The target is a metallopeptidase family protein from Urinicoccus.

Target sequence: MFTIEEVQELLDEAALRLPQGIFDGLTGGVILSEEEVYHPEDLNHDLLIMGQYQVDSFGSRIVIYYGSLMKVYGNESRGFLYQEVEKLLHHELRHHIERLAGVNDLAEEDAVFLEGYRKGHHE

Starting minibinder sequence: DEFEAILRRLREALERLLAALNASDDDDEVVEAEIVEVGNDDDDVVLRFNFFVRRKGDPSGKKKYFFFFRFRPSDLEDYAAALFALIREIIER

All structures and binding outcomes here are computed predictions, and none was measured experimentally.

The first trial made two substitutions in the binder, Arg48→Ala and Lys63→Arg. Arg48, on the second strand, formed a salt bridge with the target's Asp12, while Lys63, on the third, only grazed the target's Glu34. Predicted binding was much weaker, and the complex could not be modelled reliably. Losing the salt bridge was the likelier cause, since the other substitution kept its charge and lay at the margin.

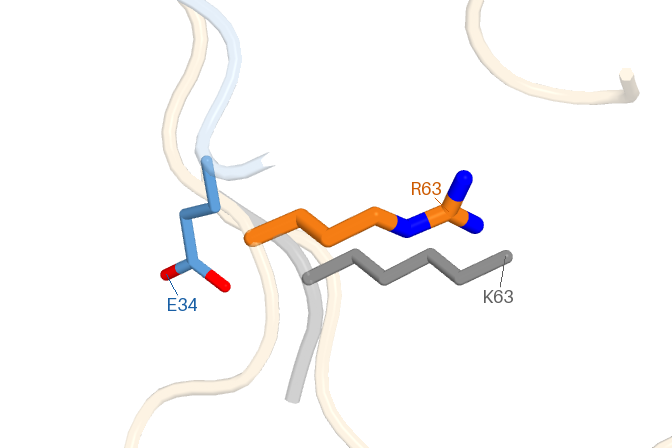
Lys63→Arg near Glu34, with the old side chain in gray, the new one in orange and target residues in blue. Dashes in these pictures mark polar contacts in a single prediction; the discussion ignores those that don't recur across predictions.

The second trial paired Arg70→Lys with Ala85→Val. Arg70, on the third strand, hydrogen-bonded to the backbone of target Leu18 and lay against target Phe23; Ala85, on the second helix, brushed target Phe58. The variant scored level with the running best, still the starting design, and was not kept. Lysine retained the Phe23 contact without the hydrogen bond, while valine met Phe58 more fully, so a loss and a gain may have cancelled.

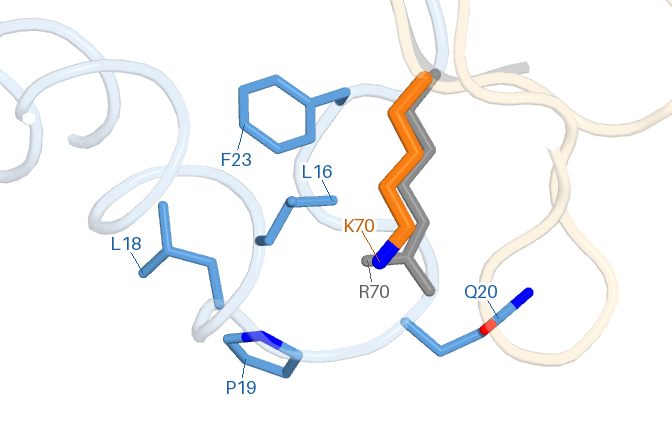
Arg70→Lys with target residues Leu16, Leu18, Pro19, Gln20 and Phe23.

In the third trial, Lys63→Arg returned alongside Phe66→Tyr. Phe66, on the third strand, rested against the target's helical Ile4, Glu5 and Gln8 and paired backbones with its Leu32. Predicted binding was essentially unchanged. Tyrosine preserved these contacts and added a hydrogen bond to Glu5, which perhaps only repaid the cost of taking its hydroxyl out of water. Arg63 remained peripheral and appeared harmless, pointing again to Arg48→Ala in the first trial.

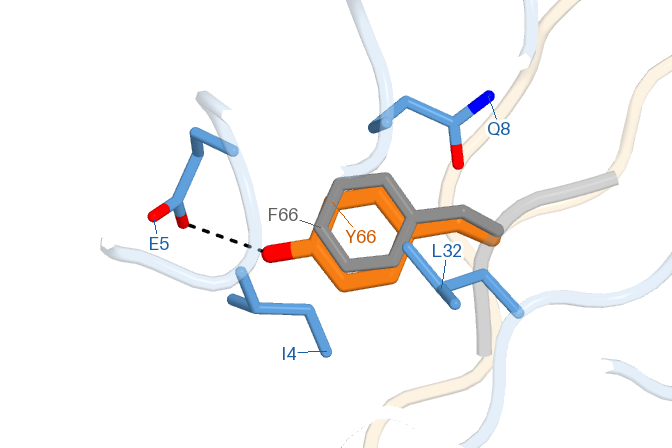
Phe66→Tyr with target residues Ile4, Glu5, Gln8 and Leu32.

The fourth trial combined Tyr79→Phe and Glu89→Asp on the second helix. Tyr79 hydrogen-bonded to the target backbone at Phe23 and Gly25 and touched Thr27, while Glu89 leaned on target Phe58. The pair was computed to be strongly unfavorable, and no dependable binding arrangement emerged. Removing the hydroxyl ruled out those hydrogen bonds and aspartate had less reach, so either could have contributed.

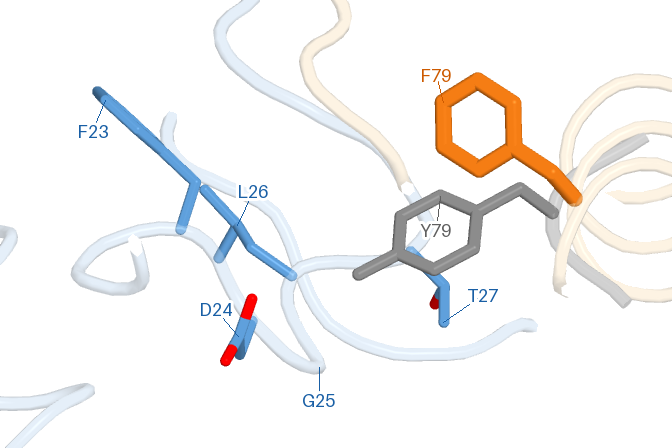
Tyr79→Phe, laid onto the earlier design's pose, beside target residues Phe23 to Thr27.

Leu86→Thr and Glu89→Phe made up the fifth trial. Leu86, also on the second helix, contacted the target's Arg61, and Glu89 its Phe58. This variant scored below the running best, with its placement on the target uncertain. Threonine is shorter, more polar and less suited to a helix than leucine, a possible explanation, although the two substitutions were not separated.

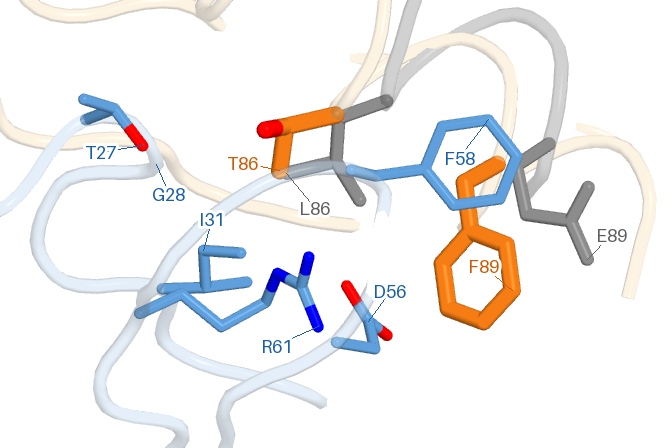
Leu86→Thr and Glu89→Phe with target residues including Ile31, Phe58 and Arg61.

The sixth trial introduced Phe68→Glu and Arg72→Met. Phe68, on the third strand, sat among the target's Ala15, Leu16 and Phe23 and paired backbones with its Val30. Arg72, in the following loop, made a salt bridge with target Asp24. Predicted binding was far weaker, and the model found no convincing complex. A carboxylate in that hydrophobic patch would probably be costly, and the salt bridge was removed as well.

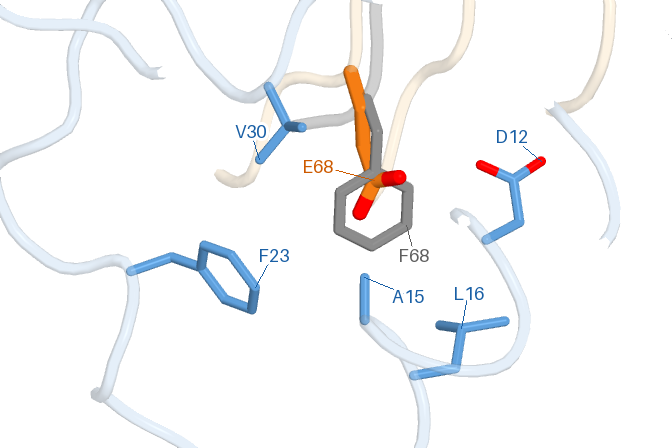
Phe68→Glu, laid onto the earlier design's pose, with target residues Asp12, Ala15, Leu16, Phe23 and Val30.

The seventh trial tested Arg72→Phe, at the salt bridge to target Asp24, with Leu86→Met, beside target Arg61. Together they were computed to be neutral. Phe72 settled against target Gln20, and Met86 reached target Gly28 and Phe58 as well as Arg61. The salt bridge thus seemed replaceable, which made Phe68→Glu the likelier problem in the previous trial.

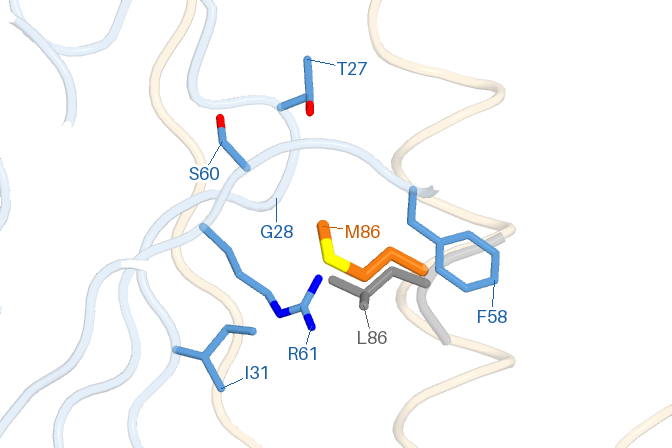
Leu86→Met with target residues including Gly28, Phe58 and Arg61.

The eighth trial made Tyr79→Lys alone, replacing the ring that touched target Thr27 and hydrogen-bonded to the nearby loop backbone. It scored below the running best, which remained the starting design, and gave no trustworthy complex. A flexible, charged chain presumably could not reproduce the ring's fit against this loop.

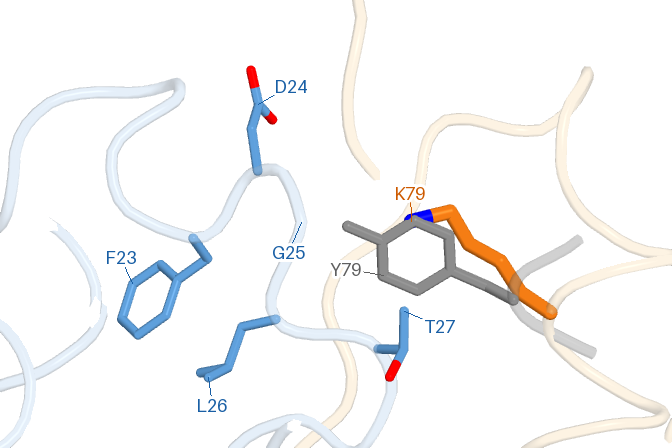
Tyr79→Lys beside target residues Phe23 to Thr27.

The ninth trial made Val38→Leu on the first strand, where valine had no consistent contact with the target. Predicted binding was much stronger, and this design became the running best. Leucine reached the target's Asp12, and neighboring contacts shifted: binder Arg48 leaned on target Gln8, and binder Arg70 gained a hydrogen bond to the backbone of target Ala15, while binder Phe68 drew away from target Leu16. Similar shifts had appeared in the seventh trial without benefit, so the gain may have come from the longer side chain filling space at the interface edge.

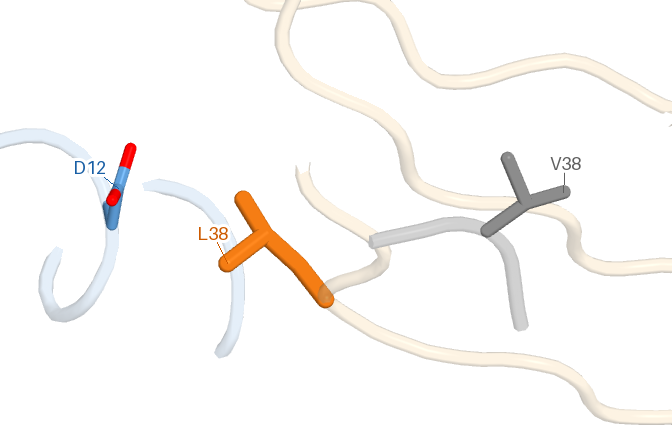
Val38→Leu beside target Asp12, with the old binder laid onto the new pose.

The tenth trial applied Tyr79→Phe to the Leu38 design. In this model Tyr79 touched target Thr27 but made no steady hydrogen bond to the loop. The substitution was computed to make little difference and was not adopted. Phenylalanine contacted target Gly25 and Thr27, suggesting that the ring sufficed when the hydroxyl was not engaged.

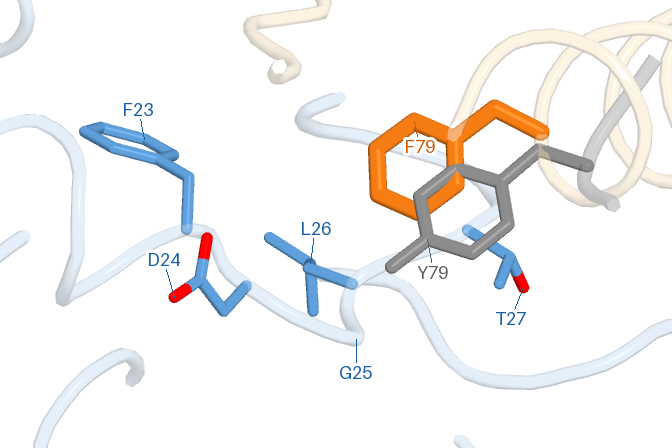
Tyr79→Phe with target residues including Gly25 and Thr27.

The eleventh trial made Leu38→His and Phe69→His. Leu38 lay against target Asp12, and Phe69, on the third strand, against target Thr27. The variant scored far below the running best. His38 lost the Asp12 contact, whereas His69 touched target Gly28 and Gly29 and hydrogen-bonded to the backbone of Thr27 and Gly29. The new polar bonds apparently did not compensate for giving up two hydrophobic side chains.

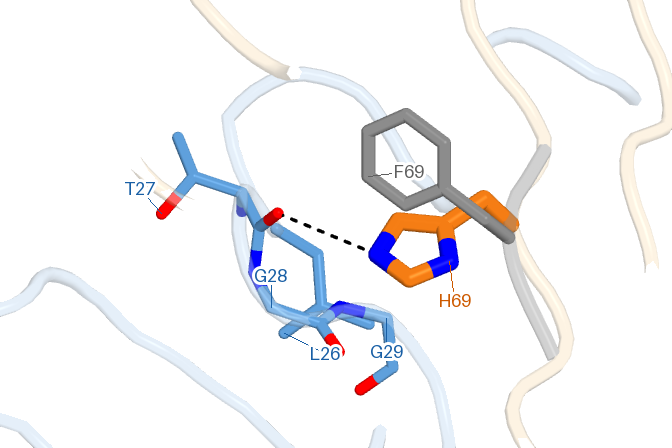
Phe69→His with target residues Leu26, Thr27, Gly28 and Gly29.

In the twelfth trial, Lys63→Gln removed the charge from a residue that only skimmed target Glu34. Predicted binding stayed about the same. Glutamine was just as distant, consistent with this position contributing little whether charged or neutral.

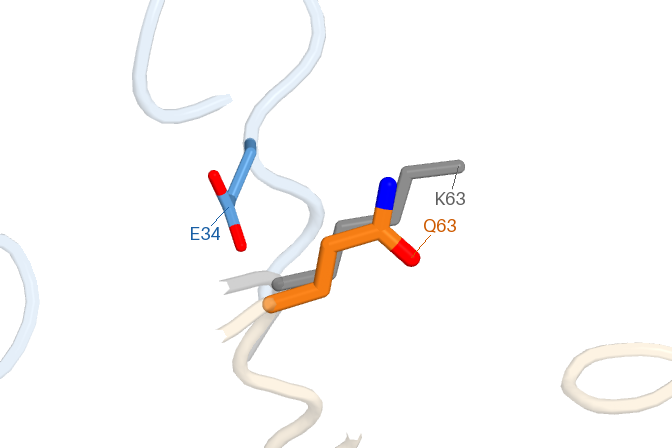
Lys63→Gln near target Glu34.

The thirteenth trial combined Ala82→Ser with Glu89→Phe on the second helix. Ala82 made only glancing contact with target Phe58, while Glu89 rested against it. The pair was computed to be favorable, and both substitutions joined Leu38 in the running best. Ser82 remained marginal, and Phe89 lay against Phe58. An aromatic ring plausibly suited that nonpolar partner better than a carboxylate did, though neither substitution was tested alone. The result also cast suspicion on Leu86→Thr in the fifth trial.

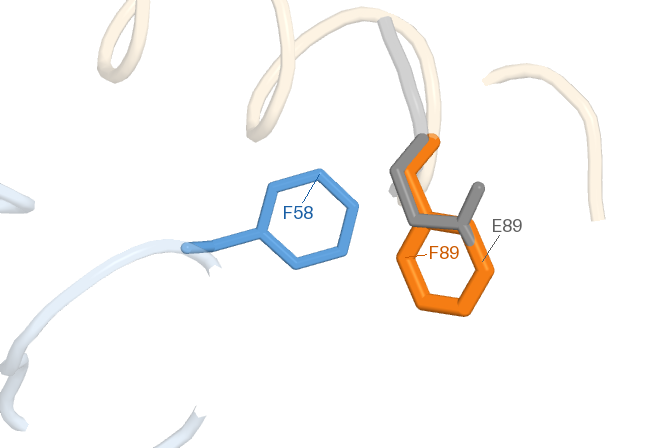
Glu89→Phe beside target Phe58.

The fourteenth trial made Arg48→Lys and Leu86→Thr. Arg48 touched target Gln8 and formed the salt bridge with target Asp12, and Leu86 now contacted both Phe58 and Arg61 on the target. Predicted binding was far weaker. Lysine kept the salt bridge but left Gln8, and threonine touched target Gly28 instead of Phe58 and Arg61. Both side chains were smaller, and either loss of contact could have mattered.

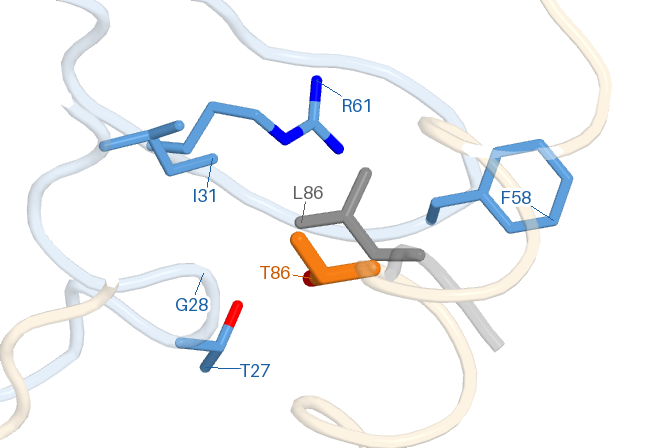
Leu86→Thr with target residues Thr27, Gly28, Ile31, Phe58 and Arg61.

The fifteenth trial paired Leu86→Thr, again beside target Phe58 and Arg61, with Phe3→Glu on the first helix, which had no regular target contact. The result scored well below the running best, by a large margin. Threonine only grazed target Thr27, Gly28 and Ile31, and Glu3 stayed out of the interface. Position 86 probably needed a long nonpolar side chain, as leucine and methionine provided, although Glu3 might also have disturbed the binder's own fold.

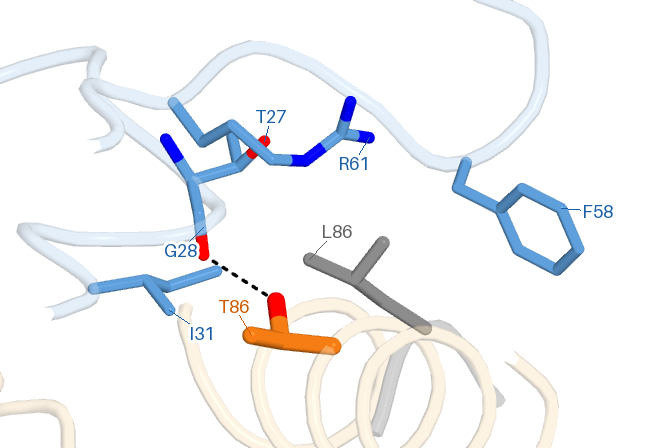
Leu86→Thr with target residues including Thr27, Gly28 and Ile31.

The sixteenth trial revisited Tyr79→Phe. In the current running best, Tyr79 hydrogen-bonded to the backbone of target Gly25 and lay against Thr27. The substitution was computed to be strongly unfavorable. Phenylalanine could not make the bond and scarcely reached Thr27, and elsewhere binder Arg72 lost a hydrogen bond to target Gln20. The contrast with the tenth trial suggested that the hydroxyl mattered when the binder was positioned to use it.

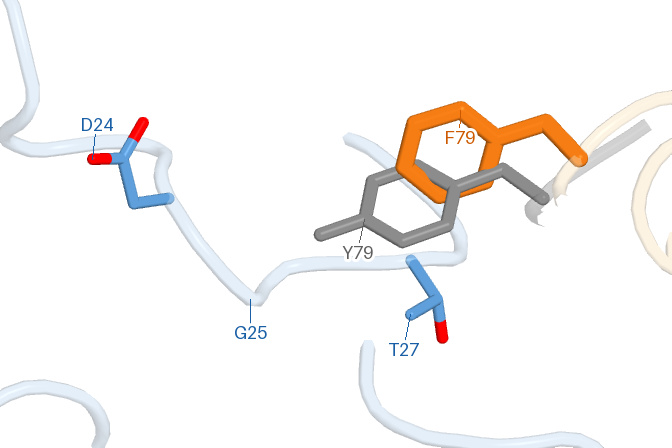
Tyr79→Phe with target residues Asp24, Gly25 and Thr27.

The seventeenth trial made Arg70→Phe. Arg70 hydrogen-bonded to the target backbone at Ala15 and Leu18 and lay along Gln20 and Phe23. Predicted binding became much weaker. The ring contacted target Gly28 and Gly29 instead, and binder Asp43 and Lys64 lost hydrogen bonds to target Gln20 and Glu34, respectively. Since lysine had been tolerated earlier, this site seemed to suit a long, flexible, positive side chain, which complements the exposed carbonyls at a helix end.

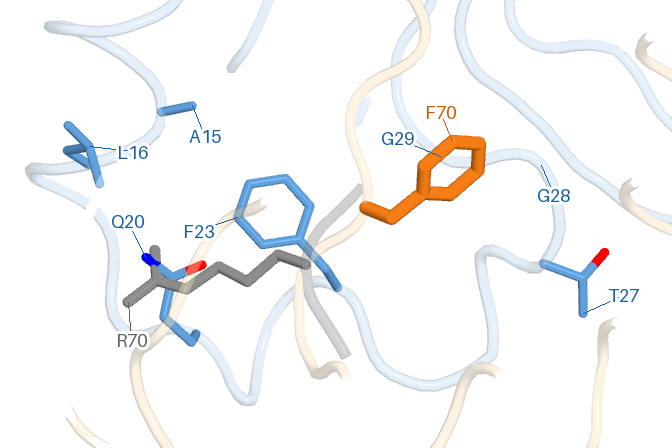
Arg70→Phe with target residues including Ala15, Gln20, Phe23, Gly28 and Gly29.

The eighteenth trial combined Arg48→Lys with Ala85→Gln. Arg48 engaged target Gln8 and Asp12, and Ala85 touched target Phe58. The variant scored far below the running best. Gln85 still met Phe58 and Lys48 retained the salt bridge, but the Gln8 contact disappeared and binder Leu38 lost touch with Asp12. Arginine's broad, flat tip may have supplied more than charge, though Arg48→Lys was never tested alone.

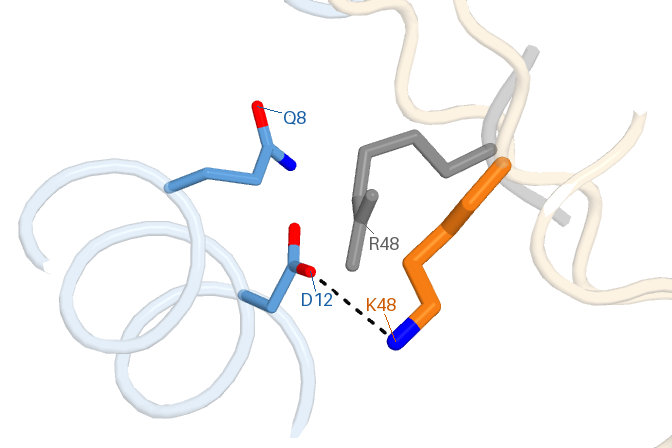
Arg48→Lys with target residues Gln8 and Asp12.

The best design overall came from the thirteenth trial and carried Val38→Leu, Ala82→Ser and Glu89→Phe. Its predicted binding was far stronger than that of the starting design, and its interface was modelled with confidence.

Final sequence: DEFEAILRRLREALERLLAALNASDDDDEVVEAEIVELGNDDDDVVLRFNFFVRRKGDPSGKKKYFFFFRFRPSDLEDYAASLFALIRFIIER

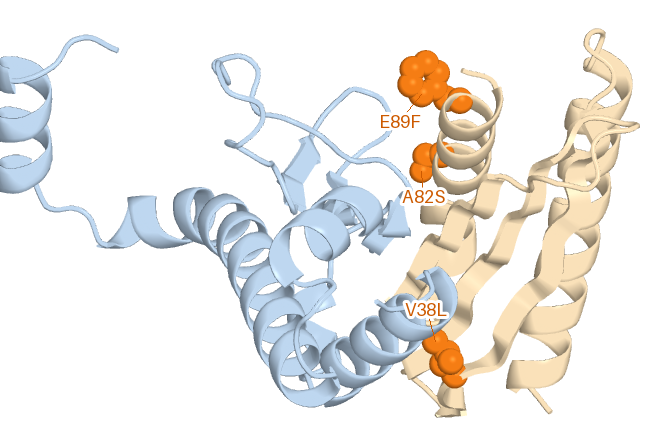
The whole final complex, with the target in pale blue, the binder in pale orange and side chains that differ from the start as orange spheres.

Against this target, the predictions favor a binder whose third strand pairs backbones with target Val30 and Leu32. That strand should carry phenylalanine or tyrosine at 66, toward target Ile4 and Gln8, and phenylalanine at 68, toward target Ala15 and Phe23. Around target Asp12, they favor leucine at binder position 38 and arginine at 48. Position 70 suits arginine, with lysine tolerated in one paired trial, and tyrosine is the safest choice at 79, where it can hydrogen-bond to the target's loop. Near target Phe58 and Arg61, the preference is for a long nonpolar residue at 86 and probably phenylalanine at 89, which arrived together with Ser82. Binder positions 63 and 72 appear more permissive.

The predictions disfavor phenylalanine at 70 and lysine at 79. On the evidence of paired substitutions, they also argue against threonine at 86, alanine or lysine at 48, glutamate at 68, and histidines at 38 and 69. Keeping a charge or adding a hydrogen bond was not enough to preserve predicted binding when close side-chain fit was lost.